Antibody variants against acyl carrier protein

The antibody Fv in this series covers a largely helical surface of acyl carrier protein, where exposed hydrophobic side chains lie among acidic ones and adjoining loops complete the site. All structures are computed, and every shift in binding described here is a prediction, with no measurement behind it.

Target sequence: MFETVKNLLVEELQVNADDVTADAELSSDLGINSIELADLVMLCEEKYNLEISDDDIHKFVTVGDVVTYLEGHAN

Starting design: VH: EVQLVQSGAEVKKPGSSVKVSCKASGGIFSKDYISWVRQAPGQGLEWMGVILVRFGITNYAQKFQGRVTITADESTSTAYMELSSLRSEDTAVYYCARLDPGINAFPSWGQGTLVTVSS VL: NFMLTQPHSVSESPGKTVTISCTRSSGSFLINSVQWYQQRPGSAPTTVIYESSKRPSGVPDRFSGSIDSSSNSASLTISGLKTEDEADYYCQSIESSLSHYVFGGGTKLTVL

This is the structural model for those sequences.
């Protein structure tokens, strides 16, 4: 799961691969703004046939938060 | 093909507010990014802000922060732009436009709504 | 934020070639592409170039776009000018750090 999220960040959002760690903060460490975060969420929803609430999106602080959420919901 | 149809022209007094509507058809509105761009008479295009309809997330140009509110109603496939504390320099044609976030471009535009602010 | 600077007006005769410039004050057109829009009087803008050099379906191949990274400028080139090309032309790009969209001041093309 981590590698899948990392690939989305690098390929779709043009994040530097070397900066992507589980503890990396999406905004402060990777420079992802709210529009780019929404793009990431919509890509994940399409890939895993999910619907992620706005409340859950607000809990996505780190790359690890996204990975943990997807591992718990993309059975 | 996505189509954007806007509400009709409005005449407003200084200090009042205006709310312009933009009805979308021909796509999946919940996935839309709806932007607003204005053009004063004889002037250029000026980006005002965007709403990501699915999430209700808005992002406003600094010039309009505090005066503009962009909203969307998924049940009617309609976006709205409200501009408050109107001044004569807010006289402009207001366009809604669909933003394609993959290419950062505006492929589809509404017909425009003239808002005239006069005393 | 950055600025996109365009000449206020350009003119050229039918059948000739015109180039409209767009200079980005900070950031890079290599990172964030430029879009070009045509606007005829009384009408909404329409896209003529996106991703710096690509044409939407229906836009003639006499419209082309390019970037010069050394000057951080973009160009819209229109060859074989026709009187119907008389319009206002706007460049547009993104401030990716803020996800703000910026338009150039516009260029009035006159075909004489």
């Amino acid at each position: 799961m981590f590698e899948t999220v990392k690939n989305l960040l690098v390929e779709e959002l043009q994040v530097n691969a070397d900066d992507v760690t589980a503890d990396a903060e999406l905004s402060s460490d990777l420079g992802i703004n709210s529009i780019e975060l929404a793009d990431l969420v919509m890509l994940c929803e399409e890939k895993y046939n999910l619907e992620i609430s706005d409340d859950d999106i607000h809990k996505f602080v780190t790359v690890g938060d996204v990975v943990t959420y997807l591992e718990g919901h993309a059975n | 093909e996505v189509q954007l149809v806007q509400s009709g022209a409005e005449v407003k007094k200084p200090g009042s507010s205006v709310k312009v509507s933009c009805k979308a058809s021909g796509g999946i509105f919940s996935k839309d990014y709806i932007s607003w761009v204005r053009q004063a008479p004889g002037q250029g295009l000026e980006w005002m802000g965007v709403i990501l309809v699915r999430f209700g997330i808005t992002n406003y140009a600094q010039k309009f922060q505090g005066r503009v509110t962009i909203t969307a109603d998924e049940s009617t496939s309609t976006a709205y732009m409200e501009l408050s504390s109107l001044r004569s320099e807010d006289t402009a044609v207001y366009y809604c436009a669909r933003l394609d976030p993959g290419i950062n471009a505006f492929p589809s535009w509404g017909q425009g709504t003239l808002v005239t602010v006069s005393s | 934020n950055f600025m996109l600077t365009q000449p206020h007006s350009v003119s050229e005769s039918p059948g000739k070639t015109v180039t409209i410039s767009c200079t980005r004050s900070s950031g890079s057109f290599l990172i964030n592409s430029v879009q070009w829009y045509q606007q005829r009087p009384g009408s909404a803008p329409t896209t003529v170039i996106y991703e710096s050099s690509k044409r939407p379906s229906g836009v003639p191949d006499r419209f082309s776009g390019s970037i010069d990274s050394s000057s951080n400028s973009a160009s819209l080139t229109i060859s074989g000018l026709k009187t119907e090309d008389e319009a206002d032309y706007y460049c547009q790009s993104i401030e990716s750090s803020l996800s703000h969209y910026v338009f150039g001041g516009g260029t009035k093309l006159t075909v004489l």

Numbering runs sequentially along each chain, and binder residues are marked VH or VL. Each variant is made from, and compared with, the best design so far, called the reference.

VH Lys31, in CDR-H1, rests against target Met42. What does VH Lys31→Asn do?

Prediction: Binding is computed to be weaker. The variant cannot be placed reliably on the target, so its contacts are unknown. Asparagine lacks the long run of methylene groups with which lysine may cover the methionine.

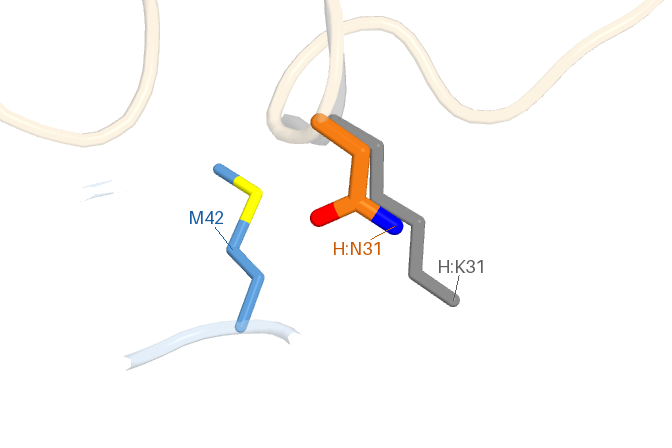
VH Lys31→Asn beside target Met42, with the old side chain gray, the new one orange and target residues blue, as in all the close-ups. In every panel, a dashed line is a polar contact in that particular model; some don't hold up in repeat predictions, and the text doesn't count them.

What about VH Lys31→Gly, which removes the side chain that meets target Met42?

Prediction: Predicted binding is weaker, and the modelled complex is uncertain. Glycine offers nothing to lay against the methionine and may also make the loop more flexible.

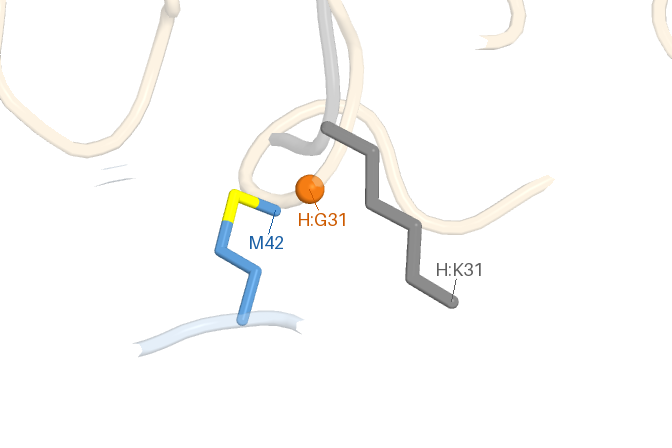
VH Lys31→Gly beside target Met42.

VL Ser96, in CDR-L3, has no consistent contact with the target, while VH Lys31 meets target Met42. How does VH Lys31→Val + VL Ser96→Thr fare?

Prediction: The pair is computed to be unfavorable. No dependable structure shows where the two branched side chains go. Valine is hydrophobic but may be too short to stand in for lysine, although either substitution could be responsible.

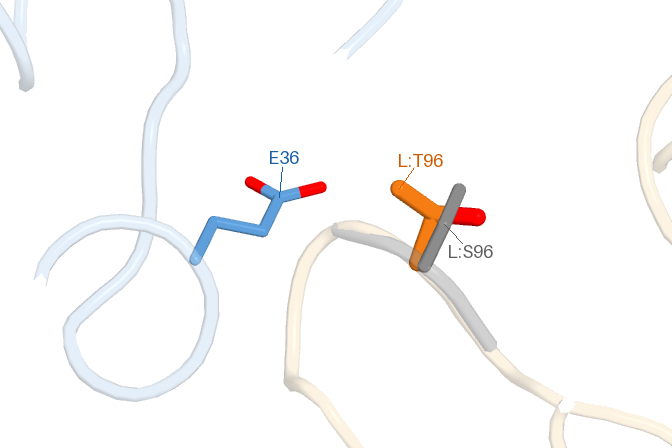
VL Ser96→Thr near target Glu36, with the variant overlaid on the reference pose.

In CDR-H2, VH Leu52 grazes target Ile35 and Ala38, and VH Arg54 forms a salt bridge with target Glu45. What follows from VH Leu52→Tyr + VH Arg54→Asn?

Prediction: This variant has weaker predicted binding and no well-defined position on the target. Neutral asparagine cannot form a salt bridge, and tyrosine may be too bulky so close to the helix. The two effects cannot be separated here.

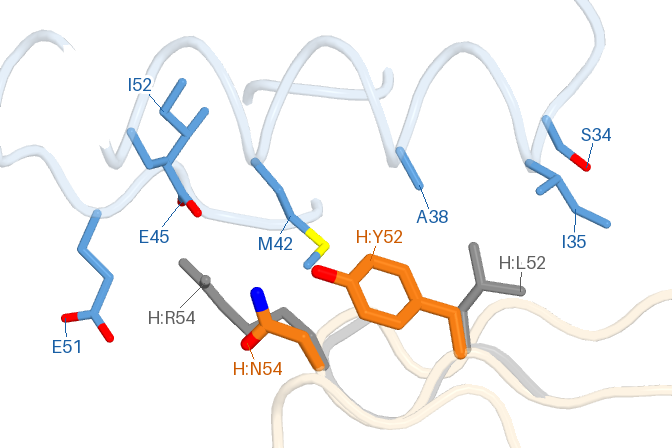
VH Leu52→Tyr + VH Arg54→Asn overlaid on the reference pose, near target Ile35, Ala38, Met42 and Glu45.

Also in CDR-H2, VH Phe55 lies against target Ala38, Met42 and Ile57, and VH Asn59 against target Ile35. What is the effect of VH Phe55→Thr + VH Asn59→Asp?

Prediction: The computed effect is unfavorable, and the new contacts are unresolved. Threonine probably covers less of the hydrophobic patch than the ring does, while aspartate brings negative charge toward an acidic protein. Either or both could matter.

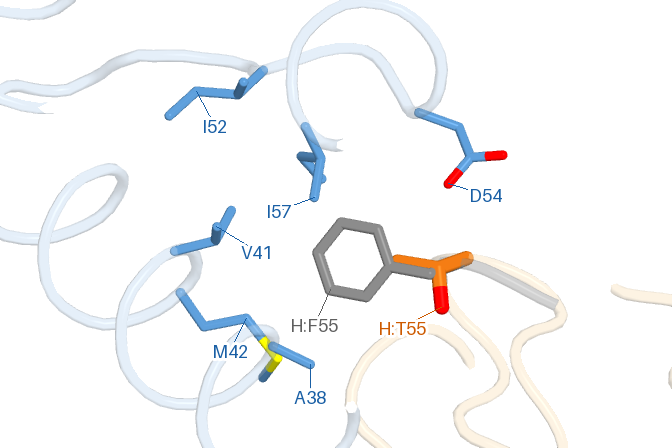
VH Phe55→Thr overlaid on the reference pose, among target Ala38, Val41, Met42 and Ile57.

VH Arg54→Lys keeps a positive charge on the residue that pairs with target Glu45. How does it compare with the reference?

Prediction: Predicted binding is weaker, with no trustworthy model of the contacts to explain why. Lysine differs from arginine in reach and hydrogen-bond geometry, so its fit may depend on exactly how the surrounding loop sits.

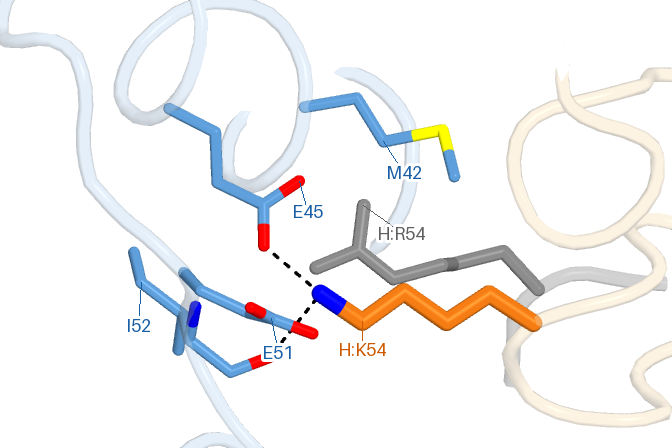
VH Arg54→Lys with target Met42, Glu45, Glu51 and Ile52.

What happens with VH Phe55→Ser alone, at the ring that covers target Ala38, Met42 and Ile57?

Prediction: The substitution is computed to be unfavorable. The variant's placement is uncertain, but a small hydroxyl side chain is a poor chemical match for three nonpolar neighbors. Together with the threonine variant, this suggests that the patch prefers a large hydrophobic partner.

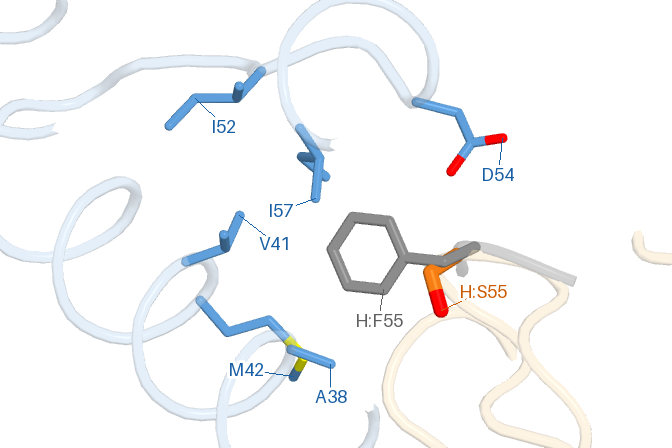
VH Phe55→Ser overlaid on the reference pose, among target Ala38, Val41, Met42 and Ile57.

VH Pro101, in CDR-H3, only just reaches target Asp39. What does VH Pro101→His bring?

Prediction: It brings weaker predicted binding, and no reliable pose emerges. Histidine is mostly uncharged at neutral pH, so it may give up the rigidity of proline without gaining much attraction to the aspartate.

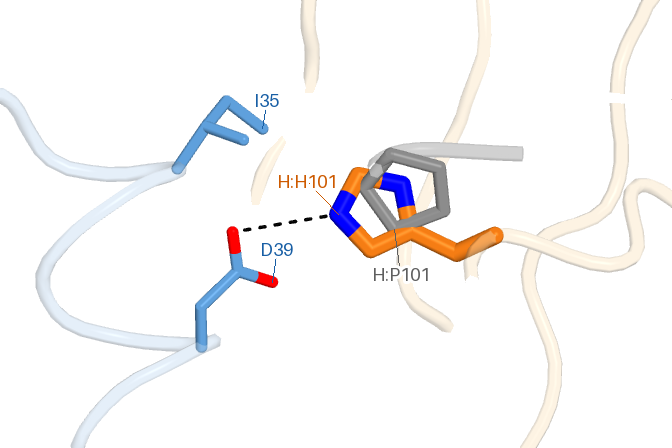
VH Pro101→His near target Ile35 and Asp39.

VH Lys31→Phe puts an aromatic ring where lysine touches target Met42. How does the interface respond?

Prediction: Modelled binding is weaker, and the ring's contacts cannot be established. Aromatic rings often sit well against methionine, but hydrophobicity alone seems insufficient here. The flexibility of lysine, or its charge near an acidic target, may be what all the replacements so far lack.

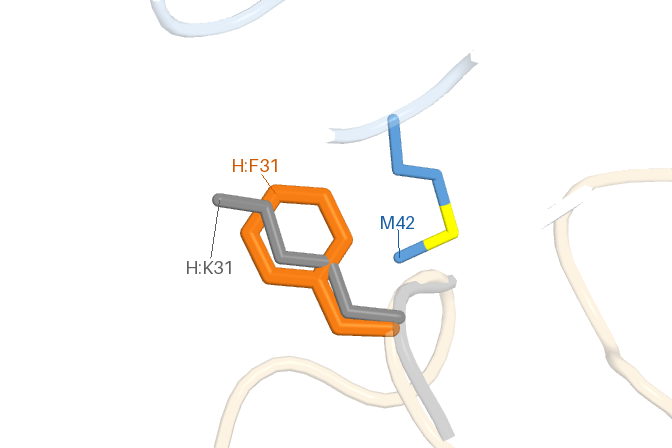
VH Lys31→Phe overlaid on the reference pose, beside target Met42.

VH Leu52 makes only glancing contact with target Ile35 and Ala38. What comes of shortening it with VH Leu52→Val?

Prediction: Predicted binding is stronger, and this variant becomes the reference. Valine brushes the same two residues and also target Met42. Such light contacts do not explain the gain well, though a compact side chain may let CDR-H2 settle more comfortably against the helix.

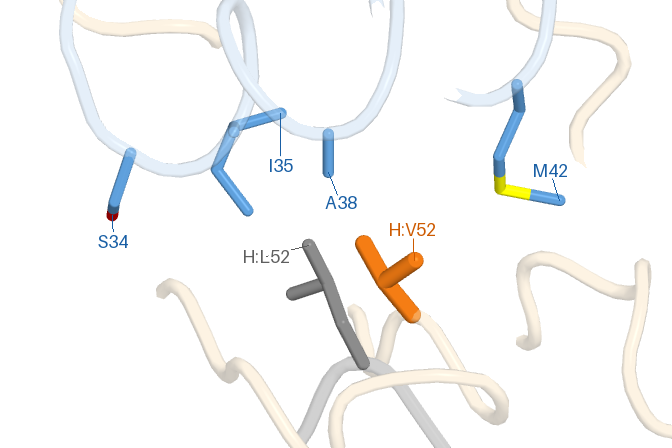
VH Leu52→Val with target Ser34, Ile35, Ala38 and Met42.

VL Asn32, in CDR-L1, has no lasting target contact, and VL Ser97, in CDR-L3, lightly touches target Asn33. With VH Val52 carried forward, how does VL Asn32→Gln + VL Ser97→Leu fare?

Prediction: The pair is computed to be strongly unfavorable, and the complex is poorly defined. Both side chains grow, and leucine might crowd the spot where CDR-L3 approaches the target loop, but neither substitution is tested alone.

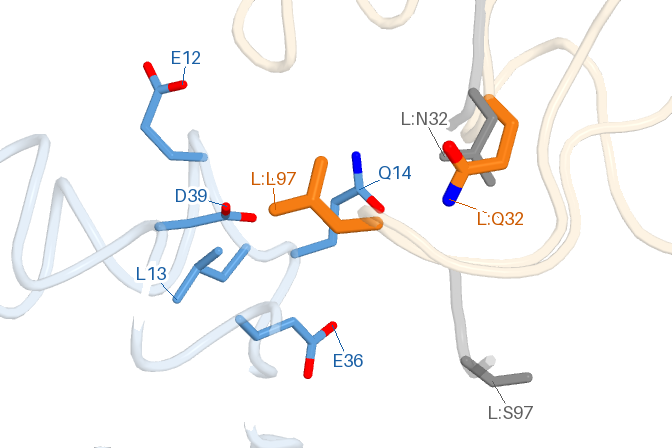
VL Asn32→Gln + VL Ser97→Leu overlaid on the reference pose, near target Glu12, Leu13, Gln14, Glu36 and Asp39.

VL Ser99, in CDR-L3, hydrogen bonds to target Asn33 and sits against target Ile35. What does VL Ser99→Leu do?

Prediction: Predicted binding is far weaker. There is no credible pose to inspect, but leucine has no hydroxyl for hydrogen bonding and may not fit the space that serine occupies.

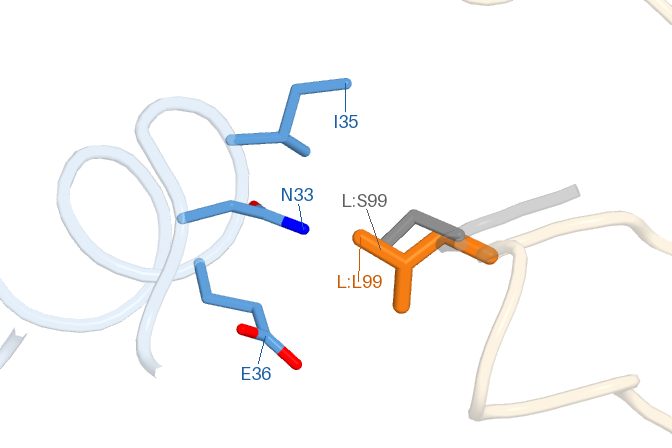
VL Ser99→Leu with target Asn33, Ile35 and Glu36.

In the reference, VH Ile57 of CDR-H2 leans on target Ser34 and Ile35. What is the result of VH Ile57→Gln?

Prediction: The result is much weaker computed binding, with the new contacts left uncertain. A flexible, polar amide probably covers this end of the target helix less well than a branched hydrocarbon does.

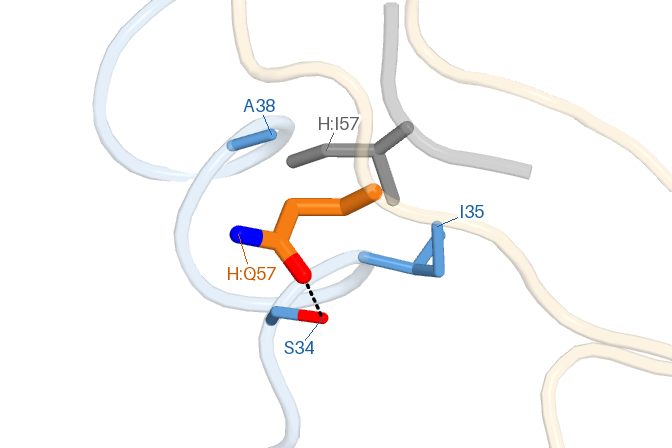
VH Ile57→Gln with target Ser34, Ile35 and Ala38.

How does VL Ser99→Ile compare, placing a beta-branched side chain where serine meets target Asn33 and Ile35?

Prediction: It is computed to be highly unfavorable and yields no reliable structure. Leucine and isoleucine differ in shape but fare alike, which points to a need for small size, a hydroxyl or both, despite the hydrophobic neighbor.

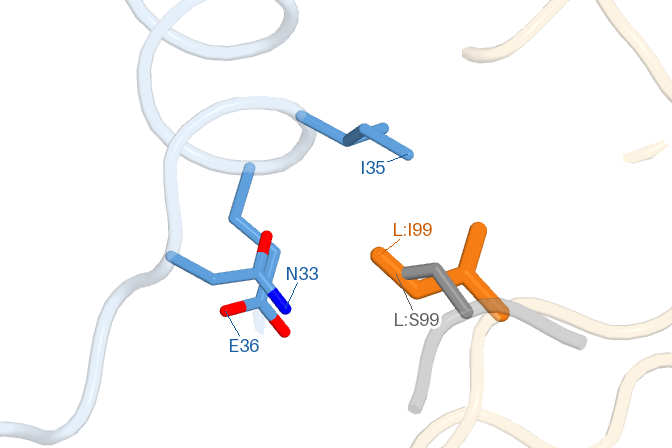
VL Ser99→Ile with target Asn33, Ile35 and Glu36.

VH Asn59 contacts target Ile35, and VL Ile31, in CDR-L1, skims target Gln14. What happens with VH Asn59→Leu + VL Ile31→His?

Prediction: Binding is predicted to be weaker. VH Leu59 still meets target Ile35, while VL His31 finds no steady partner. Elsewhere, VH Val52 closes onto target Ala38, and VH Lys31 loses its contact with target Met42. The binder may shift a little on the helix, but the loss cannot be assigned to either substitution.

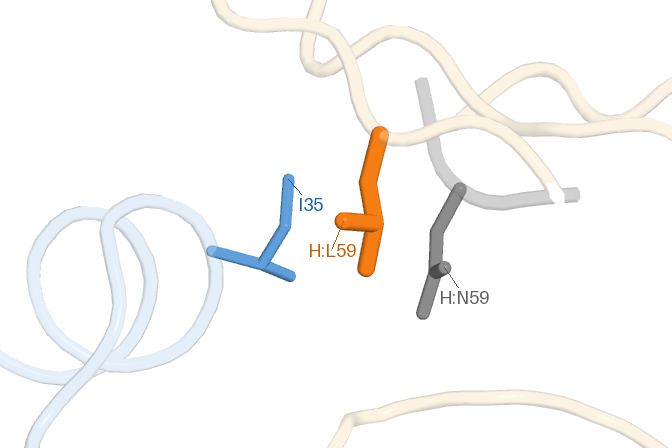
VH Asn59→Leu beside target Ile35.

In the reference carrying VH Val52, VH Arg54 forms a salt bridge with target Glu45 and a hydrogen bond to the backbone of target Ile52. What does VH Arg54→Lys do in this setting?

Prediction: Here the substitution is computed to be favorable, and it joins VH Val52 in the reference. Lysine keeps both interactions, adds a salt bridge to target Glu51 and lies along target Met42. VH Val52 gains packing against target Ala38, VH Phe55 reaches target Asp54, and the backbone of VL Ser97 hydrogen bonds to target Asn33. Contacts are lost between VH Lys31 and target Met42 and between VH Ile57 and target Ile35.

The same substitution weakens predicted binding alongside VH Leu52, and that neighbor is the only difference between the two settings. Valine plausibly lets the loop sit where lysine can reach both glutamates.

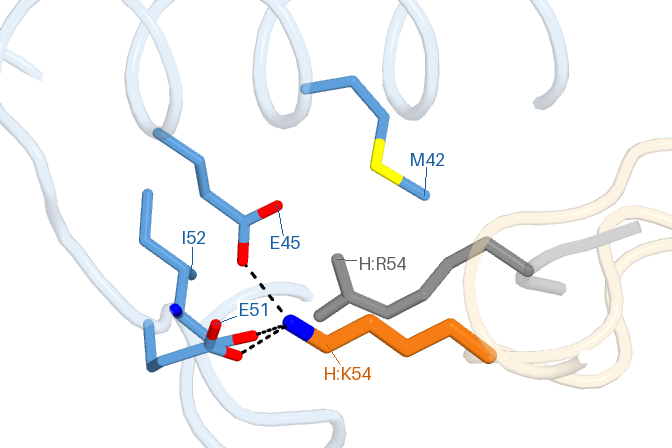
VH Arg54→Lys with target Met42, Glu45, Glu51 and Ile52.

VH Asp32, in CDR-H1, makes no regular contact with the target, and VH Pro101 grazes target Asp39. What is the effect of VH Asp32→Leu + VH Pro101→Arg?

Prediction: Predicted binding is far stronger, and both substitutions enter the reference. VH Arg101 lies against target Ile35 and Asp39 and forms a salt bridge with the aspartate, while VH Leu32 still has no steady contact. Arginine offers reach and a dependable positive charge, both of which histidine lacks. That makes it the likelier contributor, but removing a negative charge from VH position 32 could also help against an acidic target, and no variant separates the two.

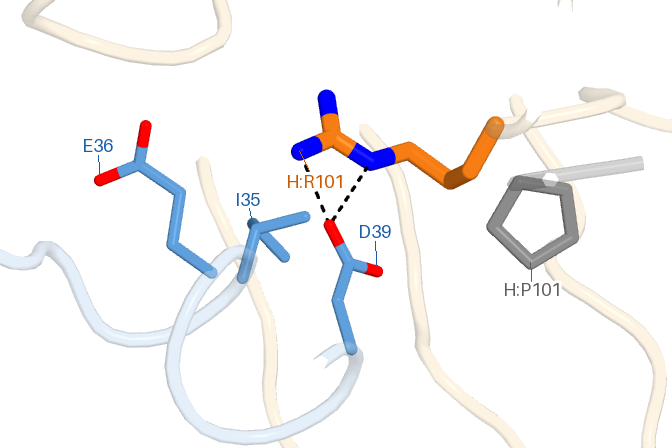
VH Pro101→Arg with target Ile35, Glu36 and Asp39.

The best design overall carries VH Asp32→Leu + VH Leu52→Val + VH Arg54→Lys + VH Pro101→Arg, with VL unchanged. Its predicted binding is far stronger than that of the starting design, and its interface is modelled with confidence.

Final design: VH: EVQLVQSGAEVKKPGSSVKVSCKASGGIFSKLYISWVRQAPGQGLEWMGVIVVKFGITNYAQKFQGRVTITADESTSTAYMELSSLRSEDTAVYYCARLDRGINAFPSWGQGTLVTVSS VL: NFMLTQPHSVSESPGKTVTISCTRSSGSFLINSVQWYQQRPGSAPTTVIYESSKRPSGVPDRFSGSIDSSSNSASLTISGLKTEDEADYYCQSIESSLSHYVFGGGTKLTVL

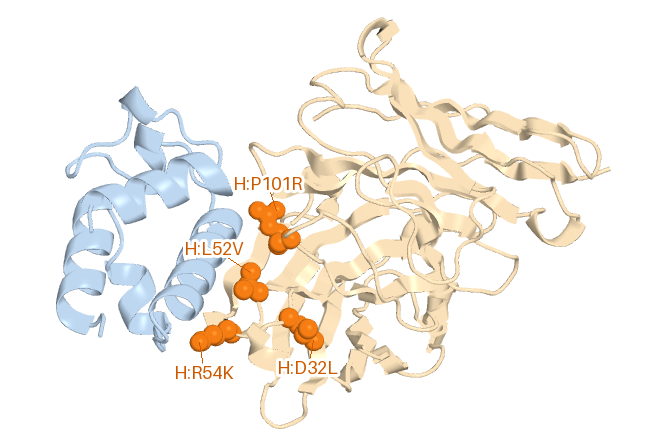
The whole final complex, with the target pale blue, the binder pale orange and the side chains that differ from the start as orange spheres.

What does this target want from a binder?

The predictions favor hydrophobic cover for the exposed helical face, with positive charges placed to reach its acidic residues. CDR-H2 supplies much of the cover. A large ring at VH Phe55 spans target Val41, Met42, Asp54 and Ile57 in the final model, compact VH Val52 fits against target Ala38, and branched VH Ile57 meets target Ser34. VH Val50 and VH Asn59 both lie against target Ile35.

For the acidic residues, the favored partners are long, basic side chains. VH Lys54 pairs with target Glu45 and Glu51, and is preferred to arginine when VH position 52 is valine but not when it is leucine. VH Arg101, tested only together with VH Leu32, pairs with target Asp39. VH Tyr33, never varied, hydrogen bonds to that same aspartate and shares target Met42 with VH Lys31. On the light chain, the predictions favor small polar residues at target Asn33, where VL Ser99 and the backbone of VL Ser97 make hydrogen bonds.

The largest predicted losses come with bulky hydrophobic side chains at VL position 99, glutamine at VH position 57 and the joint enlargement of VL positions 32 and 97. The predictions also argue against a small polar residue at VH position 55, histidine at VH position 101, and asparagine, glycine or phenylalanine in place of VH Lys31.